# Shaping a minibinder against a bacterial adenylyltransferase

The starting design is a helical minibinder of 94 residues, and its target is bacterial D-glycero-beta-D-manno-heptose 1-phosphate adenylyltransferase. Every structure and binding verdict here comes from computation rather than experiment.

Target sequence: MAHSVSVPRRSPLNLYTLETLVAAINAAPQDWRPLVLTNGCFDLIHAGHVRYLRAARALGKRLVVGLNSDRSVAALKPKRPIIPEQQRAEVLASLRSVDAVVLFSDRTATTLIEVLQPEIYVKGGDYQLETLPEAAAVQRYGGRIEFIQVEVPSSTTAIVQRILELHGEESPSAWSPQNQP

Starting binder: NKEEEYREKLKEFLEELKEEGKINEEDIEFLLEKLPDYDTEDIVILINYDEEIRDKFYKMLKVLIKNPDNEDVEDEFYFNLGYMMDKIEEKEKQ

Computed backbone of the complex, before any changes:
Amino acid sequence: MAHSVSVPRRSPLNLYTLETLVAAINAAPQDWRPLVLTNGCFDLIHAGHVRYLRAARALGKRLVVGLNSDRSVAALKPKRPIIPEQQRAEVLASLRSVDAVVLFSDRTATTLIEVLQPEIYVKGGDYQLETLPEAAAVQRYGGRIEFIQVEVPSSTTAIVQRILELHGEESPSAWSPQNQP
Amino acid sequence: NKEEEYREKLKEFLEELKEEGKINEEDIEFLLEKLPDYDTEDIVILINYDEEIRDKFYKMLKVLIKNPDNEDVEDEFYFNLGYMMDKIEEKEKQ
């Protein structure tokens, strides 16, 4: 063997640390601003997520998604996330509407907002401004908050329930349980 | 038992909101089903801490009511609950 070719492992496009994202934005702000930021768990991605992210992306030049870490999600729901953070980040970073993904572990997106200063911060659902911890951070630099609602409601819980309904009872007639003592 | 006591204090708070005209009986039923038992102690701490915290928690409940089947809104509610508990802990440590 006269020569072996090593194929470099490609990092997922659009996956950043906060530091590398700040550097990228500062190097070419005209390519990023007006900047849109949203955050969430994005565990089992479904059409509702895709529609939401597309609508968010349309509000500005580029969309950054703050992705909640495995640790912060597990603190909410002991059996979540189903998909580990690196894989959730890779899936999100591959969506056409998502220009950057940054992992974070805080309970709120306040630090991301303070550092990135998005022109538009987006939440999914019908919120009141005074209920968002992030609202004060956005308002300090004159940013705008937008709320998006999508028509196709879906959830990780609903998907899991459907899977269990279809596949949760292998041979149920052979294994009918009796009442517990 | 402590779990039942915390749930009763939550119910009392929701009934107070109803008497003030802020929520209705259907809202109480929805909220009691949506809020899991294991978070009831934290909720009781929040509603009894001070008026500012109590009012903010009420406004968070309104968001749940306005978005009854939205799991992302539920996740944000619990992130915000944890955030408020962290702030209370910071005040107590000063």
């Amino acid at each position: 063997m006269a020569h072996s070719v090593s194929v470099p492992r490609r990092s997922p496009l659009n996956l950043y640390t906060l530091e590398t994202l700040v550097a990228a934005i500062n190097a070419a702000p005209q390519d990023w601003r007006p900047l849109v930021l949203t955050n969430g768990c994005f565990d089992l991605i479904h059409a509702g997520h895709v529609r939401y992210l597309r609508a968010a992306r349309a509000l500005g030049k580029r969309l950054v998604v703050g992705l909640n870490s495995d640790r912060s999600v597990a603190a909410l729901k002991p059996k979540r996330p189903i998909i580990p953070e690196q894989q959730r980040a890779e899936v999100l970073a591959s969506l056409r509407s998502v220009d950057a993904v940054v992992l974070f572990s805080d309970r709120t997106a306040t630090t991301l907002i303070e550092v990135l200063q998005p022109e538009i911060y987006v939440k999914g659902g019908d919120y009141q401004l005074e209920t968002l911890p992030e609202a004060a951070a956005v308002q300090r630099y004159g940013g705008r908050i937008e709320f998006i609602q999508v028509e196709v409601p879906s959830s990780t819980t609903a998907i899991v329930q459907r899977i269990l309904e279809l596949h949760g009872e292998e041979s149920p007639s052979a294994w009918s349980p009796q009442n517990q003592p | 038992n402590k779990e039942e006591e915390y749930r009763e204090k939550l119910k009392e708070f929701l009934e107070e909101l109803k008497e003030e005209g802020k929520i209705n009986e259907e809202d109480i039923e929805f909220l009691l089903e949506k809020l899991p038992d294991y978070d009831t102690e934290d909720i009781v701490i929040l509603i009894n801490y001070d008026e500012e915290i109590r009012d903010k928690f009420y406004k968070m409940l309104k968001v749940l009511i306005k978005n009854p089947d939205n799991e992302d809104v539920e996740d944000e509610f619990y992130f915000n609950l944890g955030y408020m508990m962290d702030k209370i802990e910071e005040k107590e440590k000063q």

The binder's fifth helix supplies most of the interface. Its Glu71 and Asp75 form salt bridges with target Lys77, Glu76 with target Lys123, and Asp86 with target Arg107. Binder Phe79 nestles among target Asn68, Ser72, Leu76 and Arg107. The fourth helix and the following loop lie along the target's stretch from Gly125 to Thr131.

## 1. Positions 66, 67, 75 and 79

The first mutant changes lysine 66 to asparagine, asparagine 67 to tyrosine, aspartate 75 to glutamate and phenylalanine 79 to tyrosine. Originally, Lys66 and Asn67 touch target Asp126, while Asp75 and Phe79 both meet target Leu76.

With these mutations, the binder is predicted to rank far below the starting design. No reliable bound arrangement emerges, so there are no new contacts to read and no single mutation to blame.

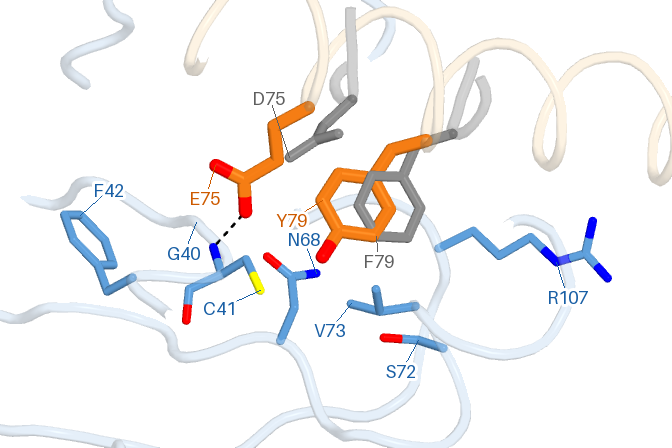
Phenylalanine 79 to tyrosine and aspartate 75 to glutamate, with old side chains gray, new ones orange, and target residues including Cys41, Asn68 and Ser72 blue. Throughout, dashed lines are the polar contacts of just the one model drawn; a bond that most other predictions lack is treated as absent in the text.

## 2. Positions 67, 71, 76 and 83

This mutant takes asparagine 67 to histidine, glutamate 71 to glutamine, glutamate 76 to tyrosine and tyrosine 83 to glutamine. The old residues contact target Asp126, Lys77, Lys123 and Pro133, respectively.

Predicted binding verdict: much worsened. The binder cannot be placed with confidence. Removing two acids that face lysines is a plausible cause, though the other mutations may contribute.

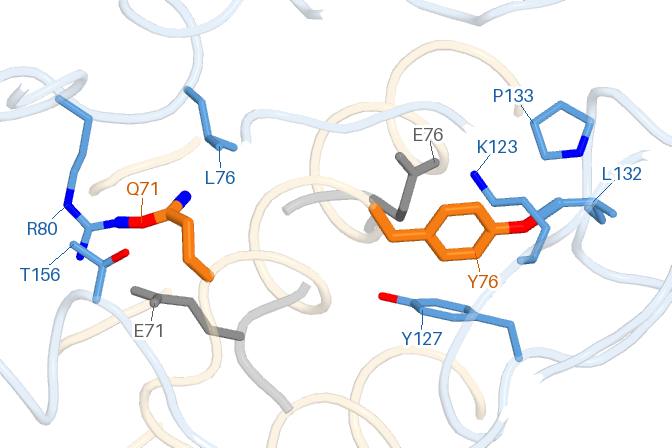
Glutamate 71 to glutamine and glutamate 76 to tyrosine, with target Arg80, Lys123, Tyr127 and Thr156.

## 3. Positions 70, 75, 78 and 86

The mutations are asparagine 70 to leucine, aspartate 75 to histidine, tyrosine 78 to phenylalanine and aspartate 86 to proline. Asn70 only grazes target Gly124 and Gly125, Tyr78 rests on target Leu76, and the aspartates pair with target Lys77 and Arg107.

Binding is expected to decrease sharply relative to the starting design, and the bound geometry is uncertain. The lost charges could matter, as could proline, which lacks the amide hydrogen that a helix relies on.

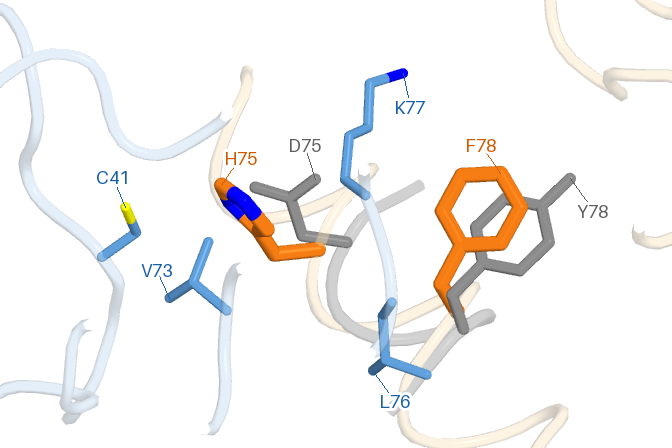
Aspartate 75 to histidine and tyrosine 78 to phenylalanine, with target Cys41, Leu76 and Lys77.

## 4. Position 39

This mutant changes aspartate 39 to histidine in the third helix. The aspartate has no lasting contact with the target.

Relative to the starting design, histidine seems to strongly favor complex formation in the model, and this mutant becomes the best design so far. His39 hydrogen-bonds to the backbone of target Leu76. Binder Tyr38 also settles against target Lys77, and binder Asp72 gains a hydrogen bond to target His49. Histidine can donate a hydrogen bond where a charged aspartate cannot, which may help seat this edge of the binder.

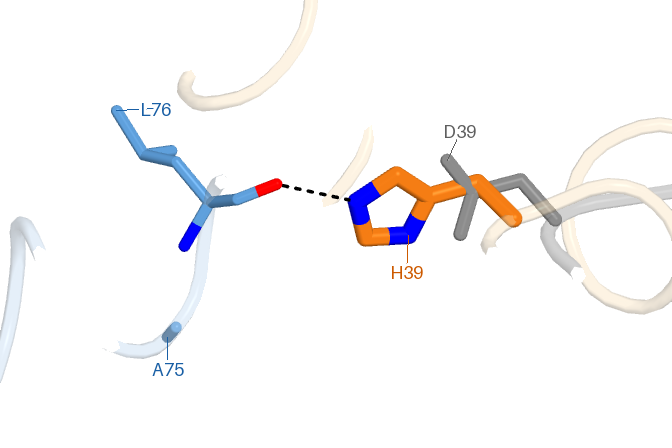
Aspartate 39 to histidine, with target Ala75 and Leu76.

## 5. Position 74

Next comes glutamate 74 to tryptophan. In the His39 design, Glu74 forms a salt bridge with target Lys77.

The tryptophan mutant is one to drop, with far worse predicted binding. Trp74 finds no steady partner. Binder Lys66 trades packing for a salt bridge with target Asp126, but binder Tyr38 slips off target Lys77. The likely lesson is that bulk cannot replace a well-placed charge.

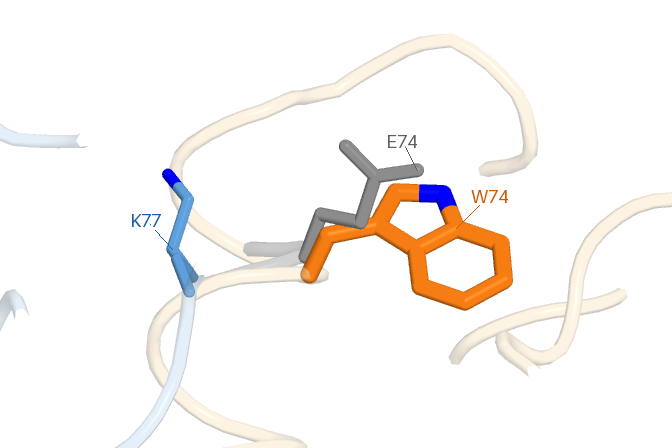
Glutamate 74 to tryptophan, with target Lys77.

## 6. Positions 66, 71, 76 and 86

This mutant combines lysine 66 to arginine, glutamate 71 to glutamine, glutamate 76 to methionine and aspartate 86 to glutamate. Lys66 touches target Asp126. Glu71 pairs with target Lys77 and Arg80, Glu76 with target Lys123, and Asp86 with target Arg107.

With these mutations, the binder's computed rank falls far below the best design so far, and no dependable complex appears. Two substitutions preserve charge, so suspicion falls on neutralizing positions 71 and 76, although neither is tested alone.

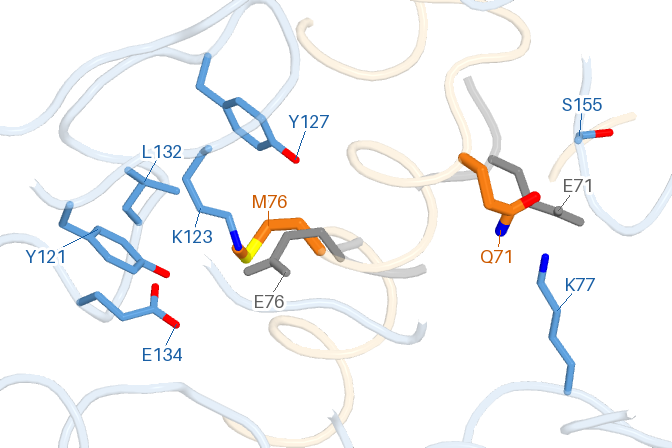
Glutamate 76 to methionine and glutamate 71 to glutamine, laid onto the earlier design's pose, with target Lys77, Lys123 and Tyr127.

## 7. Position 79

Here phenylalanine 79 to tyrosine is tried alone. The phenylalanine ring lies against target Cys41, Asn68, Ser72, Leu76 and Arg107.

Computed binding verdict: worsened. Tyr79 adds hydrogen bonds to target Asn68 and Ser72, but contacts disappear elsewhere, including that of binder Asp72 with target His49. Accommodating the hydroxyl may shift the binder at a cost that the new bonds do not repay.

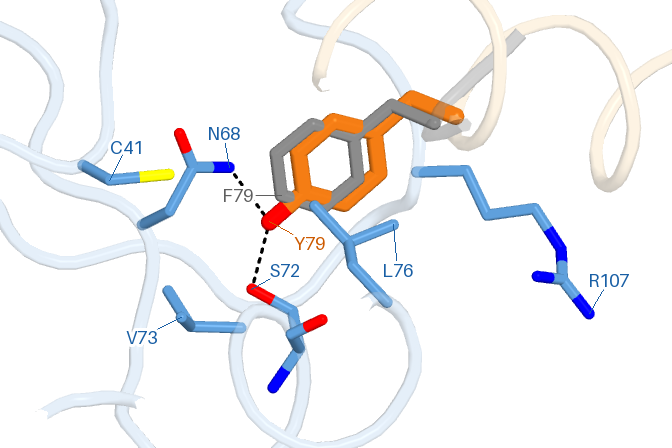
Phenylalanine 79 to tyrosine, with target Asn68, Ser72, Leu76 and Arg107.

## 8. Positions 66, 67, 75 and 76

The mutations are lysine 66 to glutamine, asparagine 67 to lysine, aspartate 75 to methionine and glutamate 76 to tryptophan. The first two positions touch target Asp126, and the acids pair with target Lys77 and Lys123.

Binding is expected to decrease steeply relative to the best design so far. The model finds no convincing placement, perhaps because the loop contacts and the salt bridges are disturbed together.

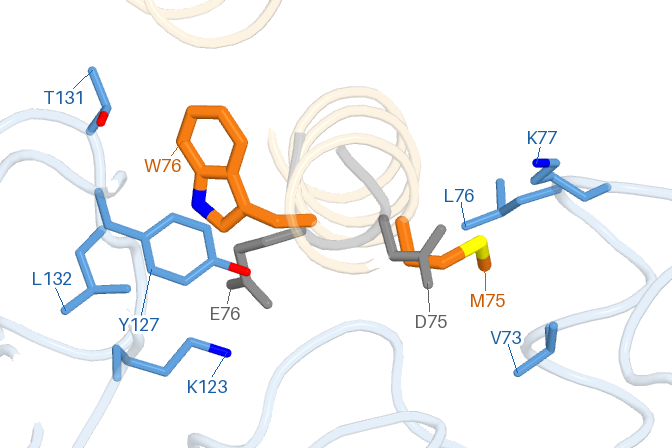
Glutamate 76 to tryptophan and aspartate 75 to methionine, with target Leu76, Lys77, Lys123 and Tyr127.

## 9. Positions 27, 53, 63 and 85

This mutant changes aspartate 27 to glutamate, isoleucine 53 to leucine, valine 63 to isoleucine and methionine 85 to glutamate. Only Val63 consistently touches the target, at its Tyr127 and Thr131.

Relative to the best design so far, the set is predicted to disfavor complex formation. Ile63 keeps the same partners and the others stay out of the interface, so the contacts do not explain the loss.

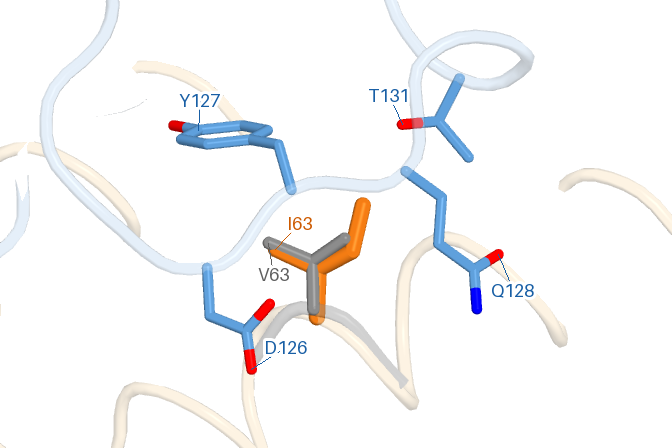
Valine 63 to isoleucine, with target Tyr127 and Thr131.

## 10. Positions 75, 76, 79 and 83

Here the mutations are aspartate 75 to tryptophan, glutamate 76 to isoleucine, phenylalanine 79 to tyrosine and tyrosine 83 to glutamate. The acids face target Lys77 and Lys123, Phe79 sits beside target Leu76, and Tyr83 covers target Thr108 and Pro133.

This mutant is dropped, since it is predicted to bind far worse. Its position on the target is unresolved. Tyr79 is already unfavorable alone, and giving up two salt bridges probably adds to the damage.

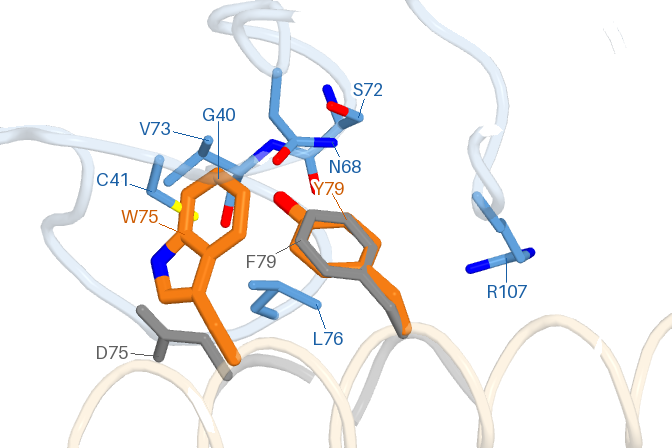
Phenylalanine 79 to tyrosine and aspartate 75 to tryptophan, laid onto the earlier design's pose, with target Cys41, Asn68 and Leu76.

## 11. Position 73

The single mutation is valine 73 to tyrosine. The valine leans on target Tyr127.

With tyrosine, the binder is expected to rank below the best design so far. Tyr73 still reaches target Tyr127 and hydrogen-bonds to the backbone of target Gly125 and Asp126. However, binder Val63 loses target Tyr127 and Thr131. A polar group engaging this loop may come at the expense of nearby nonpolar packing.

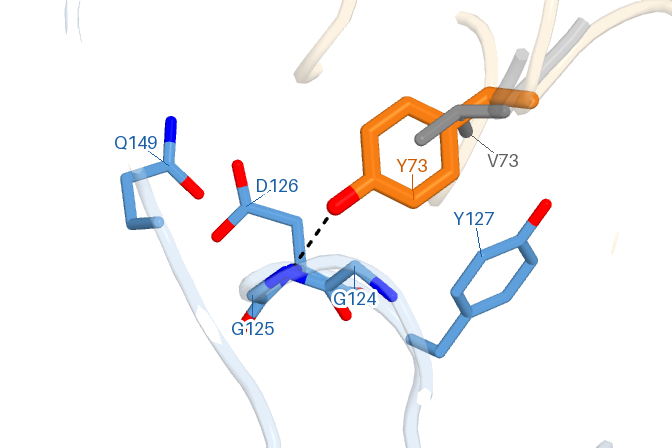
Valine 73 to tyrosine, with target Gly125, Asp126 and Tyr127.

## 12. Positions 38, 74, 76 and 80

This mutant takes tyrosine 38 to tryptophan, glutamate 74 to isoleucine, glutamate 76 to methionine and asparagine 80 to leucine. Tyr38 rests on target Lys77 and Pro78, the glutamates pair with target Lys77 and Lys123, and Asn80 touches target Pro133.

Modelled binding verdict: greatly worsened, with no trustworthy complex to inspect. Hydrophobic side chains probably serve the target's lysines poorly, in keeping with the result for tryptophan at binder position 74.

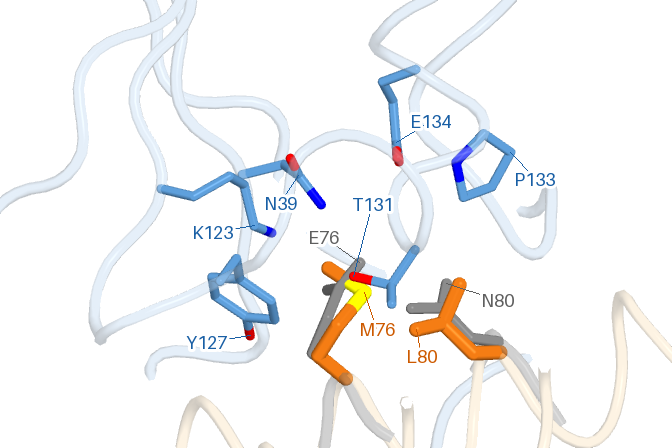
Glutamate 76 to methionine and asparagine 80 to leucine, with target Lys123, Tyr127 and Pro133.

## 13. Position 79

Now the mutation is phenylalanine 79 to methionine, in the pocket lined by target Cys41, Asn68, Ser72, Leu76 and Arg107.

Binding is expected to stay about level with the best design so far, and Phe79 is retained. Met79 touches target Asn68, Ser72 and Leu76 but no longer Cys41 or Arg107. Set beside the tyrosine result, this suggests that nonpolar character matters more here than an aromatic ring.

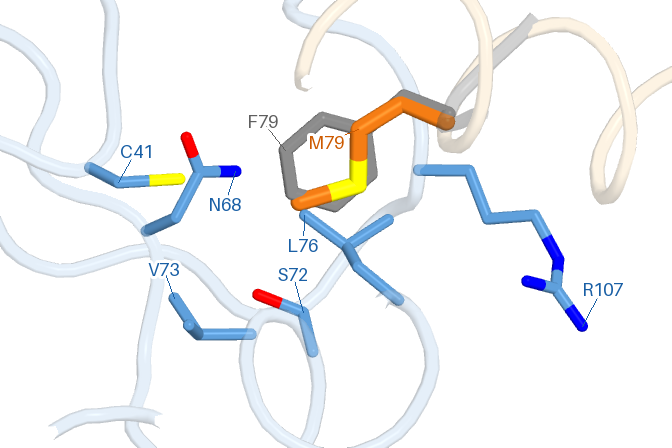
Phenylalanine 79 to methionine, with target Cys41, Asn68, Ser72 and Leu76.

## 14. Position 73

This mutant changes valine 73 to asparagine, replacing the side chain that rests on target Tyr127.

Relative to the best design so far, asparagine seems to strongly disfavor the modelled complex. Asn73 leaves target Tyr127 to hydrogen-bond with target Asp126. Binder Glu71 gains hydrogen bonds, but binder Tyr38, Val63 and Asn67 each lose some packing. Since both a small and a large polar residue fare worse than valine, size alone is unlikely to be the cause.

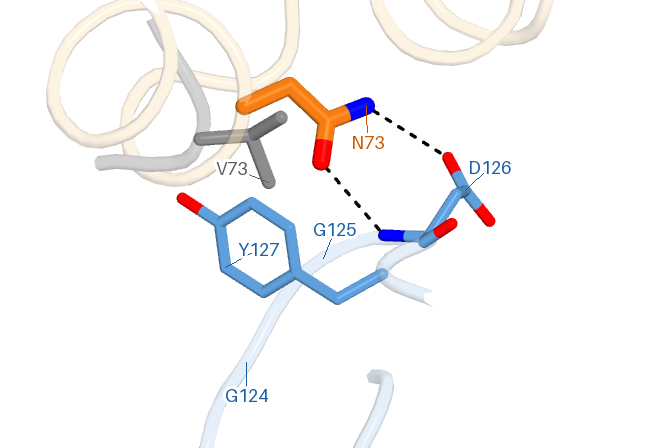
Valine 73 to asparagine, with target Gly124, Gly125, Asp126 and Tyr127.

## 15. Position 67

Here asparagine 67 to lysine is tried alone. Asn67 lies against target Gly125 and Asp126 and hydrogen-bonds to the latter's backbone.

The lysine mutant is dropped, as its predicted binding is far worse and it has no well-defined bound position. A positive charge near target Asp126 might look attractive, but the short amide's fit against the backbone appears to matter more.

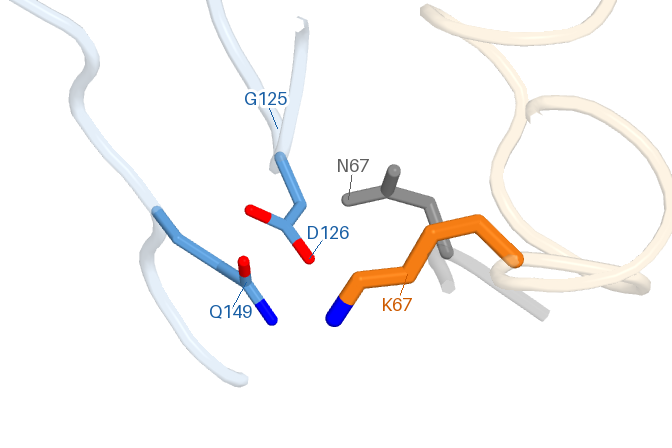
Asparagine 67 to lysine, with target Gly125, Asp126 and Gln149.

## 16. Positions 38, 56, 78 and 82

The mutations are tyrosine 38 to arginine, lysine 56 to leucine, tyrosine 78 to leucine and glycine 82 to methionine. Tyr38 touches target Lys77 and Pro78, and Lys56 has no steady partner. Tyr78 rests on target Leu76, and the Gly82 backbone hydrogen-bonds to target Arg107.

With these mutations, the binder is predicted to rank above the best design so far, and all four are kept. Arg38 hydrogen-bonds to the backbone of target Ala75 and still touches target Pro78. Leu56, joined by binder Met60, meets target Thr131. Leu78 lies against target Leu76 and Lys77, and Met82 reaches target Ala75, Leu76 and Arg107. Broader nonpolar packing around intact salt bridges plausibly explains the gain, but no single mutation can take the credit.

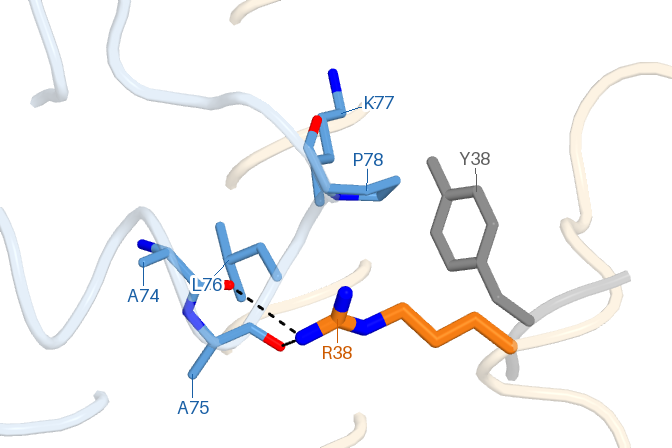
Tyrosine 38 to arginine, with target Ala75, Lys77 and Pro78.

## What this target wants from a binder

The best design overall carries Arg38, His39, Leu56, Leu78 and Met82. Its interface is confidently modelled, and it is predicted to bind far better than the start.

Final binder: NKEEEYREKLKEFLEELKEEGKINEEDIEFLLEKLPDRHTEDIVILINYDEEIRDLFYKMLKVLIKNPDNEDVEDEFLFNLMYMMDKIEEKEKQ

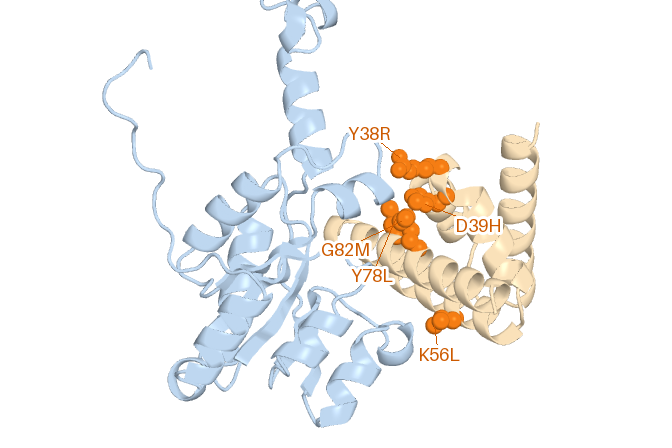
The whole final complex, with the target pale blue, the binder pale orange, and side chains that differ from the start as orange spheres.

The predictions favor an acidic fifth helix, with Glu71, Glu74 and Asp75 around target Lys77, Glu76 at target Lys123, and Asp86 at target Arg107. Only Glu74 is tested alone, so the case for the other acids rests on their contacts and on combined mutants.

They also favor hydrogen bonds to the target's backbone, from binder His39 to target Leu76 and from binder Asn67 to target Asp126. Binder position 73 does best with compact, nonpolar valine, and position 79 accepts phenylalanine or methionine. Leucines at 56 and 78, methionine at 82 and arginine at 38 are favored as a group.

The changes to avoid, by these predictions, are trading the acids for neutral or bulky residues, placing lysine at 67, and adding polar groups at 73 or 79, where new hydrogen bonds come with lost packing elsewhere.